Q: How does this starting nanobody sit on its target, an ABC-type amino acid transport/signal transduction system protein from Pseudomonadota?

Target: MISSLGKNAEREKVIDFSRAYAPFFLGVFGPKGAELKDAAALSGKSIGVTRGAVEDMVLTSVAPQAAQIKRYEDNNTTLSAYLSGQVQYVATGNLVVAAISRQNADKAPVPSFMLKDSPCFIGLKKNEPALKAKVDTLIEQGIKDGTLNGLSEKWLKAPLPASLGA

Starting binder: EVQLVESGGGLVQPGRSLTLSCAASGFTIIGYTLGWYRQAPGKQRELVAAIFERYTYYADSVKGRFTISRDNAKNSIYLQMNSLRPEDTALYYCALLRGYGNLLRSSDYAYWGQGTQVTVSS

Computed backbone of the complex, before any changes:
Amino acid sequence: MISSLGKNAEREKVIDFSRAYAPFFLGVFGPKGAELKDAAALSGKSIGVTRGAVEDMVLTSVAPQAAQIKRYEDNNTTLSAYLSGQVQYVATGNLVVAAISRQNADKAPVPSFMLKDSPCFIGLKKNEPALKAKVDTLIEQGIKDGTLNGLSEKWLKAPLPASLGA
Amino acid sequence: EVQLVESGGGLVQPGRSLTLSCAASGFTIIGYTLGWYRQAPGKQRELVAAIFERYTYYADSVKGRFTISRDNAKNSIYLQMNSLRPEDTALYYCALLRGYGNLLRSSDYAYWGQGTQVTVSS
Repeated sequence: MISSLGKNAEREKVIDFSRAYAPFFLGVFGPKGAELKDAAALSGKSIGVTRGAVEDMVLTSVAPQAAQIKRYEDNNTTLSAYLSGQVQYVATGNLVVAAISRQNADKAPVPSFMLKDSPCFIGLKKNEPALKAKVDTLIEQGIKDGTLNGLSEKWLKAPLPASLGA
Repeated sequence: EVQLVESGGGLVQPGRSLTLSCAASGFTIIGYTLGWYRQAPGKQRELVAAIFERYTYYADSVKGRFTISRDNAKNSIYLQMNSLRPEDTALYYCALLRGYGNLLRSSDYAYWGQGTQVTVSS
């Protein structure tokens, strides 16, 4: 089984994991050419986030007091608020942004800075170490030959992070 | 197997304090989001507080009175409840959030403890 799974203890009970093969992160996204350096740069800016998401908790903790955090009820509403100009920036996952890039390439937000890095892994059937070794080798080959970077640029609209190449 | 075991509940007078504990086994709490939910009789479960790394969330009804914390060495989270009120009376649950889940959706939690009863009355 191959899927874009976040690794955690619950999932490790019932499946094994490969090495990381795709970037997933929570970040601040916004207009091309107006990328923010860090959370302090949110001072005086408006930023949308989905109420109760992990990025809401993180953003609330790191954003300066003068940042205007606007909370929306789901990811679609949050992104619509950004696209309509109700907020200048959005805190969300890169995979959420990738979906809108496929539909609205000219308006899609670009990354400004990262809130949390959470790489993707392939889930594998338990107790199959030979399969795990083969899958890890294929991932390593795909990193080294640029295949995964090409897929990341095509589907996630971002280069493969150097941390996956390590 | 993943287990979450709450303790520390009891009967207390209004204005007093209690500390709830949740001991986790079968996984390390590092890197996960855990939360305290409560359910009063005849009401739906509601999120009280959550913790992810150093980041915390509190329901408006408990801000300033309740503090969530964790101890990685004991693989446990805690809820310090000060200035308790009768409306805090509930069964309190510790729960583990699924990755990429929403704190406010009880269905996004993969594992739940059995709960510990807190009763605040004169």

A: Every structure and binding outcome here is computed, not measured. Numbering runs sequentially along each chain. The binder's CDR3 loop lays Asn102, Leu103 and Leu104 against target Arg51 and Gly52. In CDR2, Phe52, Tyr55 and Tyr57 cover the target helix around Met57, while binder Glu53 forms a salt bridge with target Lys116.

Q: With that as the parent sequence, what do the binder mutations Asn102Thr + Tyr111Glu do?

A: Asn102 hydrogen-bonds to the target's Arg51 backbone and touches its Gly52; Tyr111 has no steady contact. The variant is predicted to bind far more weakly, with no reliable pose. Losing the hydrogen bond may matter, but neither mutation is isolated.

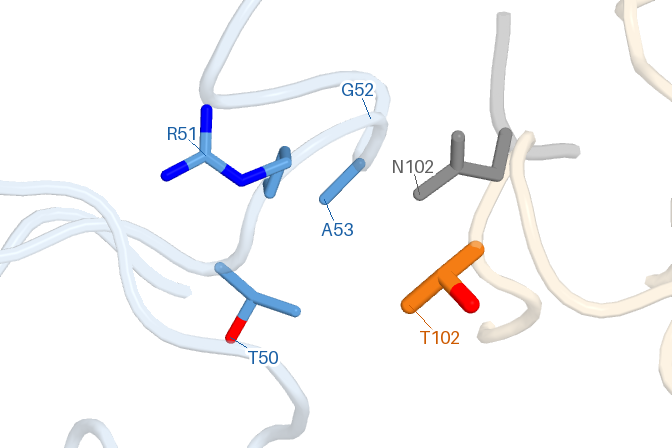
Asn102Thr, with the old side chain gray, the new one orange, and target Thr50 through Ala53 blue. Dashes in these pictures mark polar contacts in a single prediction; only those that persist from model to model count as bonds in the text.

Q: What about Tyr32Phe + Arg105Lys?

A: Tyr32 has no steady partner, and Arg105 only grazes target Glu73. Predicted binding is about the same. Phe32 meets target Leu5 and Arg11, while Lys105 makes no lasting contact. Neither is kept.

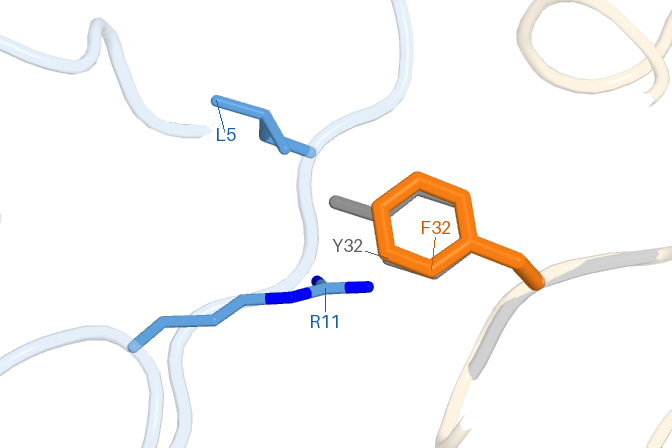
Tyr32Phe near target Leu5 and Arg11, with the old binder overlaid on the new pose.

Q: And Asn102Met?

A: This replaces the amide bonded to the target's Arg51 backbone, and the variant is predicted to bind more weakly. The pose shifts: Met102 merely brushes target Ser4, Leu5 and Phe24, and binder Leu103 loses its backbone bond to target Gly52. The amide probably helps anchor the loop.

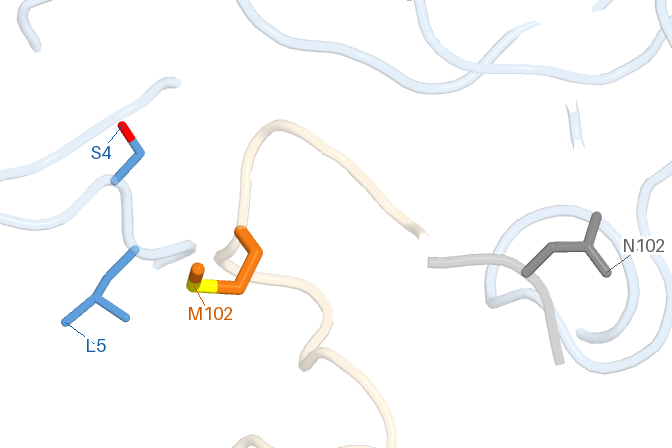
Asn102Met near target Ser4 and Leu5, with the old binder overlaid on the new pose.

Q: What does Tyr32Phe do alone?

A: It removes a hydroxyl from a ring with no steady contact. Predicted binding holds level, although Phe32 rests against target Arg11. The parent sequence stays.

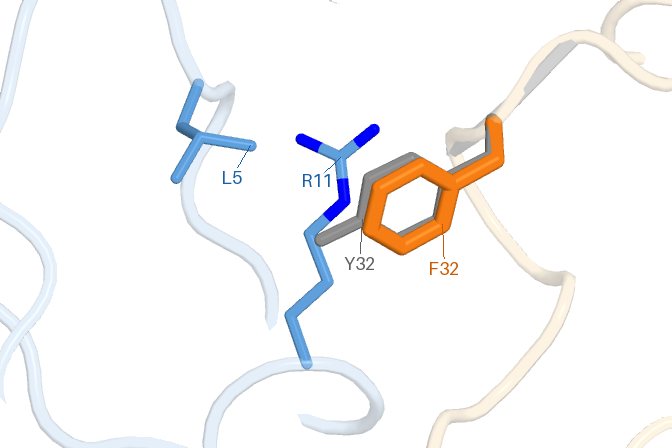
Tyr32Phe alone, overlaid on the new pose beside target Leu5 and Arg11.

Q: How about Ala110Asn?

A: Ala110 has no regular target partner, and modelled binding is essentially unchanged. The pose shifts, but Asn110 finds no partner either and is not retained.

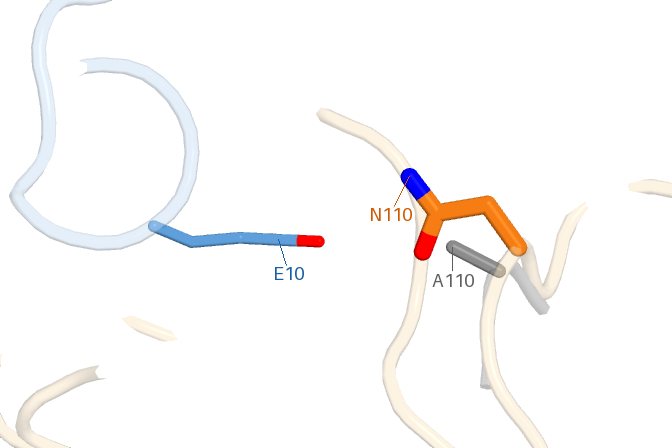
Ala110Asn with target Glu10.

Q: What follows from Tyr32Phe + Leu103Arg?

A: Tyr32 lacks steady contacts, whereas Leu103 touches target Met57 and Gly52, bonding backbone to backbone with the latter. This pair is predicted to bind more weakly. In a shifted pose, Phe32 meets target Leu5, Arg103 skims target Phe24 and Leu95, and binder Asn102 loses its hydrogen bond. Since Tyr32Phe alone is neutral, the long, charged arginine is the likely cause.

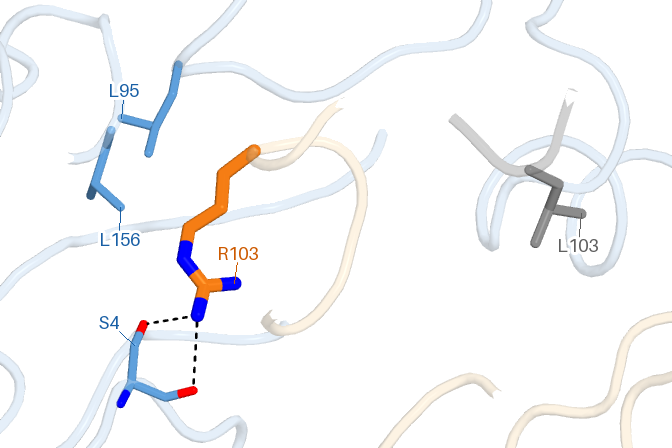
Leu103Arg, overlaid on the new pose near target Ser4, Leu95 and Leu156.

Q: And Tyr57Arg + Leu103Val?

A: Both old residues touch target Met57, and Leu103 also holds target Gly52. The variant is predicted to bind more tightly and becomes the parent sequence. Arg57 keeps the Met57 contact and adds a salt bridge to target Asp56, despite the like charge of target Arg71 nearby. Val103 preserves the backbone bond to Gly52. Elsewhere, binder Tyr32 reaches target Arg11, and binder Arg105 bonds to the target's Glu73 backbone. Charge pairing plausibly helps, though this step cannot separate the two mutations.

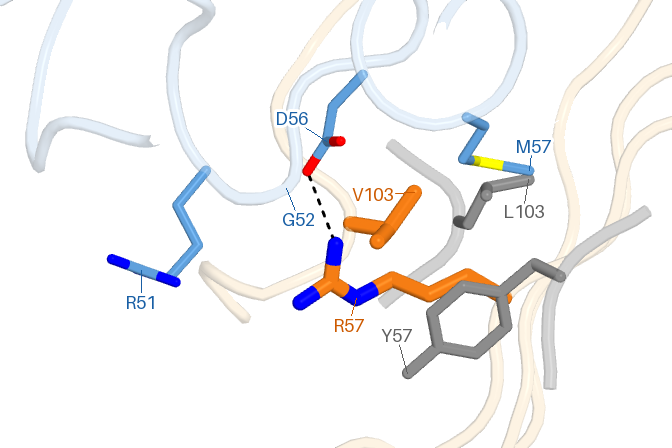
Tyr57Arg + Leu103Val with target Arg51, Gly52, Asp56 and Met57.

Q: What does Thr33Lys do to this parent sequence?

A: Thr33 lightly touches target Val54. With lysine, the binder is predicted to bind far more weakly and has no dependable pose. A long, charged chain may fit poorly beside that hydrophobic residue.

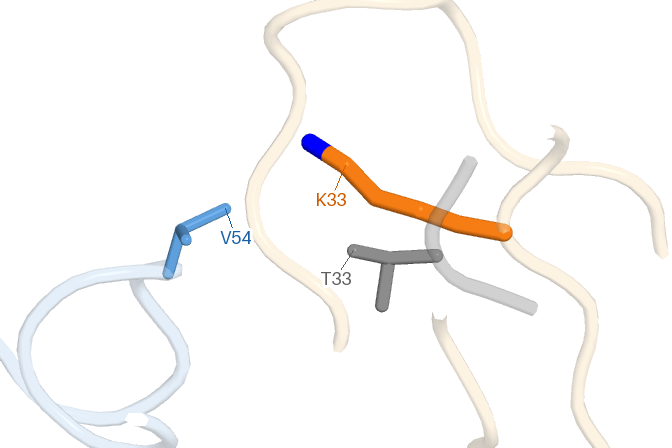
Thr33Lys with target Val54.

Q: How does Ala50Leu + Val103Asn fare?

A: Ala50 lies against target Met57, and Val103 hugs target Gly52 with a backbone bond. Predicted binding is far weaker, and the placement is uncertain. Crowding from leucine or added polarity from asparagine could be responsible.

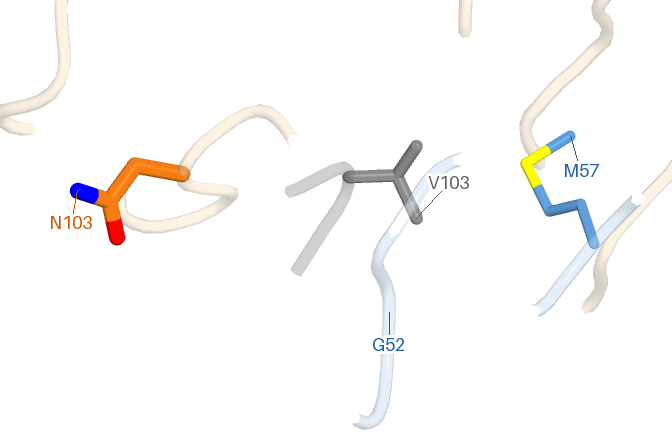
Val103Asn, overlaid on the earlier pose near target Gly52 and Met57.

Q: What about Thr33Arg?

A: The same threonine, grazing target Val54, is replaced. This variant is also predicted to bind far more weakly, without a trustworthy pose. Together, lysine and arginine suggest little room here for length or positive charge.

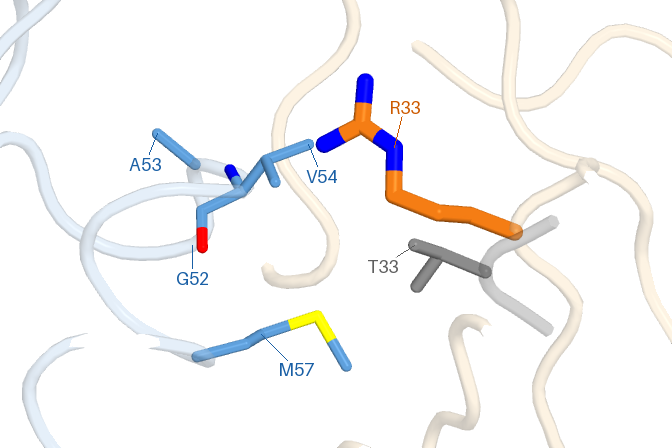
Thr33Arg with target Gly52, Ala53, Val54 and Met57.

Q: And Asn102Ile + Leu104Asp?

A: Both original residues engage target Arg51 and Gly52, with Asn102 supplying a hydrogen bond. Binding is predicted to weaken greatly, and no clear pose emerges. Isoleucine cannot make that side-chain bond, and aspartate gives up nonpolar surface, so either could contribute.

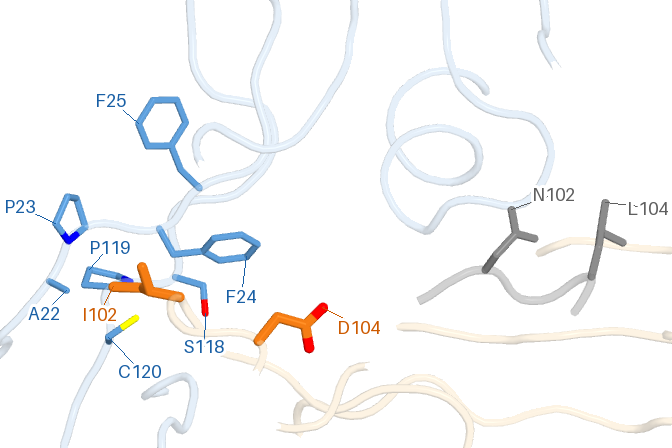
Asn102Ile + Leu104Asp, overlaid on the earlier pose with target Ala22 through Phe25 and Ser118 through Cys120.

Q: What happens with Arg57Gln?

A: Arg57 pairs with target Asp56 and leans on target Met57. The glutamine version is predicted to bind more weakly. Gln57 only brushes those residues and target Gly52, which supports a role for the salt bridge.

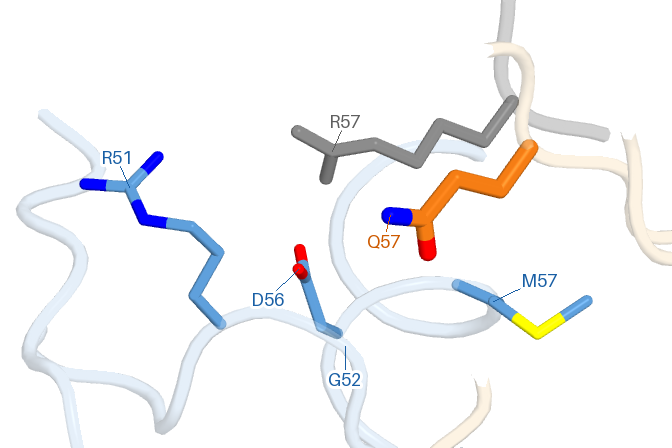
Arg57Gln with target Arg51, Gly52, Asp56 and Met57.

Q: And Ile30Ser, in CDR1?

A: Ile30 touches target Glu10, and its backbone bonds to target Arg11. Predicted binding stays much the same. Ser30 still touches Glu10, its backbone bonds to target Asn8, and binder Tyr32 gains a bond to Arg11. This edge seems adaptable, but the parent sequence keeps isoleucine.

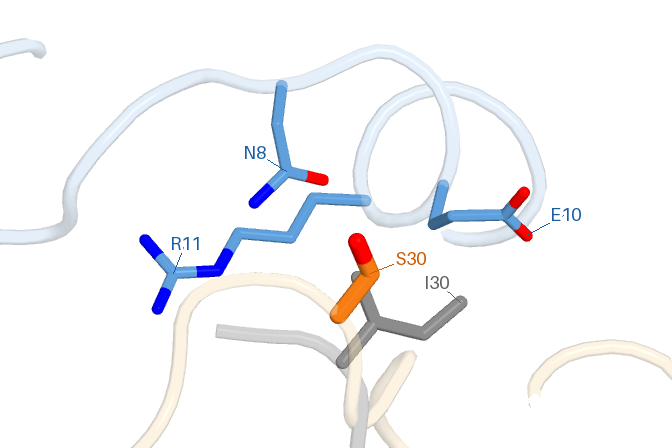
Ile30Ser with target Asn8, Glu10 and Arg11.

Q: What does Asn102His + Val103Asn give?

A: The old residues hydrogen-bond to the target backbone at Arg51 and Gly52, respectively. With both replaced, the nanobody is predicted to bind far more weakly and cannot be placed reliably. A bulkier ring and a polar neighbour may disturb the close fit, though their shares are unknown.

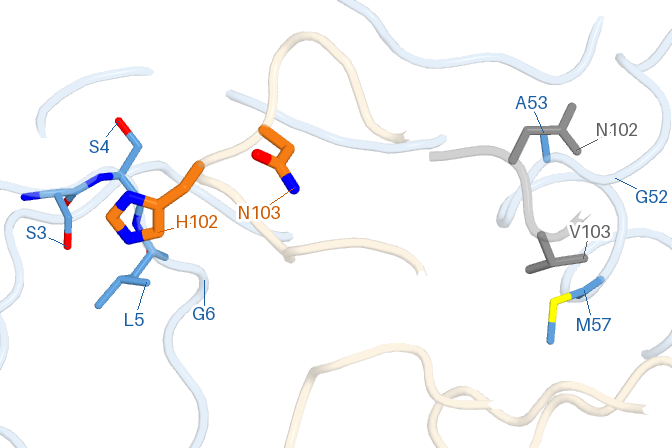
Asn102His + Val103Asn, overlaid on the earlier pose with target Ser3 through Gly6, Gly52, Ala53 and Met57.

Q: How about Tyr32Gln + Asn102Ser?

A: Tyr32 rests on target Arg11, and Asn102 holds target Arg51 and Gly52. The prediction is weaker binding. Gln32 meets target Leu5, and Ser102 keeps asparagine's contacts, hydrogen bond included, yet binder Tyr100 loses its packing against target Leu26, Val54 and Ser118. That loss may explain the result, and either mutation could cause it.

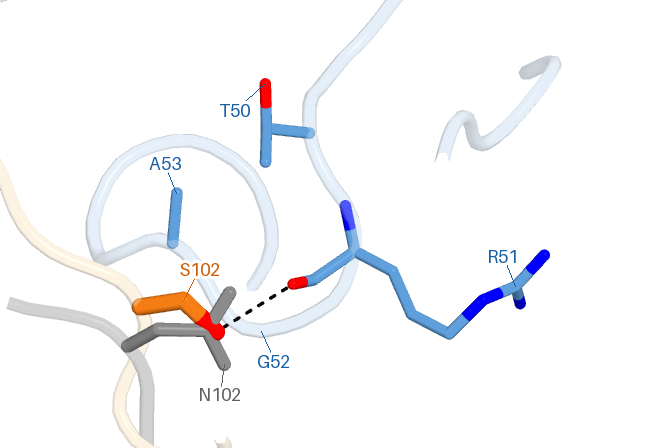
Asn102Ser with target Thr50 through Ala53.

Q: And Arg57Lys + Leu97Phe?

A: Arg57 engages target Asp56 and Met57, while Leu97 just reaches target Val54. This combination is predicted to bind far more weakly, leaving no credible pose. Lysine keeps the charge, so its different geometry or phenylalanine's bulk may be at fault.

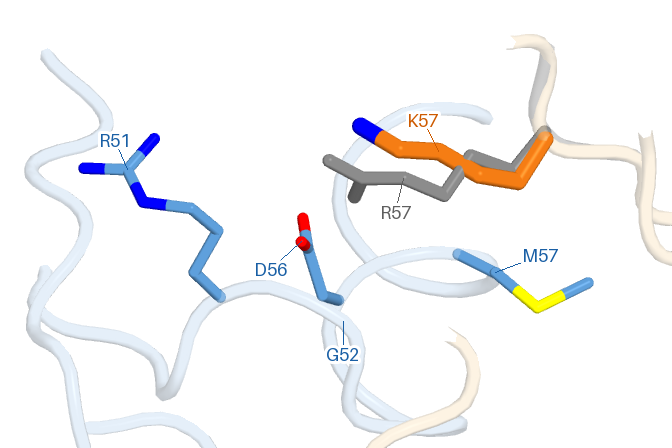
Arg57Lys, overlaid on the earlier pose near target Arg51, Gly52, Asp56 and Met57.

Q: What does Phe52Leu do?

A: Phe52 sits against target Val54, Val58 and Lys116. With leucine, the binder is predicted to bind more tightly, making this the new parent sequence. Leu52 only skims target Val54, Met57 and Lys116, and CDR1 loses contacts with target Glu10 and Arg11. The contacts do not explain the gain.

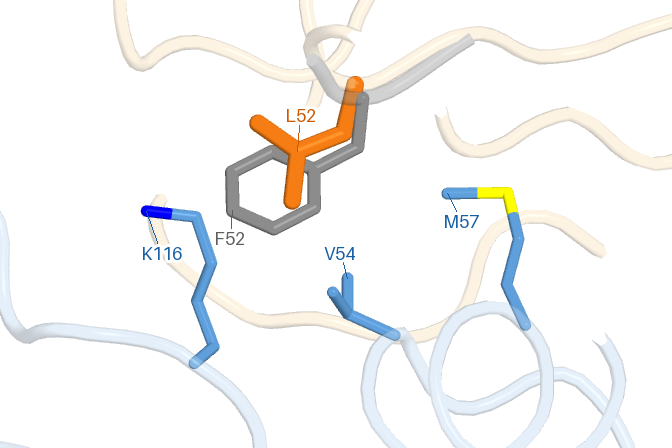
Phe52Leu, overlaid on the new pose near target Val54, Met57 and Lys116.

Q: And Tyr55Phe?

A: Tyr55 lies against target Val58 and Ser61. Predicted binding is comparable, so tyrosine stays. Phe55 makes the same contacts, suggesting that the hydroxyl is dispensable.

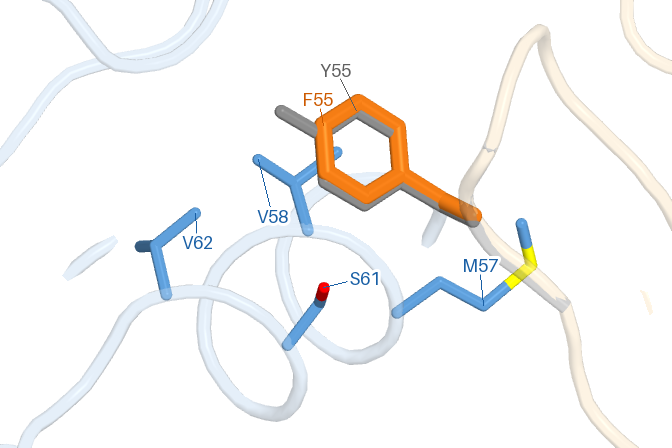
Tyr55Phe, overlaid on the new pose near target Met57, Val58, Ser61 and Val62.

Q: Which design comes out best?

A: The one carrying Phe52Leu + Tyr57Arg + Leu103Val. It is predicted to bind far more tightly than the start, with moderate confidence in its modelled interface.

Its sequence: EVQLVESGGGLVQPGRSLTLSCAASGFTIIGYTLGWYRQAPGKQRELVAAILERYTRYADSVKGRFTISRDNAKNSIYLQMNSLRPEDTALYYCALLRGYGNVLRSSDYAYWGQGTQVTVSS

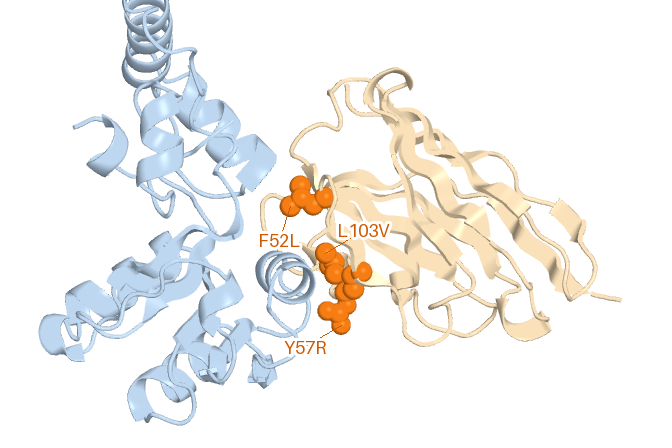
The whole final complex, with the target pale blue, the binder pale orange and the side chains changed from the start as orange spheres.

Q: So what does this target want from a binder?

A: The predictions favor a CDR3 fitted closely to the target backbone. Binder Gly101, Asn102, Val103 and Arg105 hydrogen-bond to it at Val54, Arg51, Gly52 and Glu73, respectively. Binder Tyr100 covers target Phe24, Leu26 and Val54, and binder Leu104 lies over target Arg51 and Gly52.

In CDR2, they favor complementary charges, with Arg57 facing target Asp56 and Glu53 facing target Lys116. Leucine is preferred to phenylalanine at binder position 52, and either tyrosine or phenylalanine serves at 55. They disfavor long, positive side chains at binder position 33 and glutamine at 57. Every variant that replaces Asn102, or puts arginine or asparagine at 103, is also predicted to bind more weakly, although most of those carry a second mutation.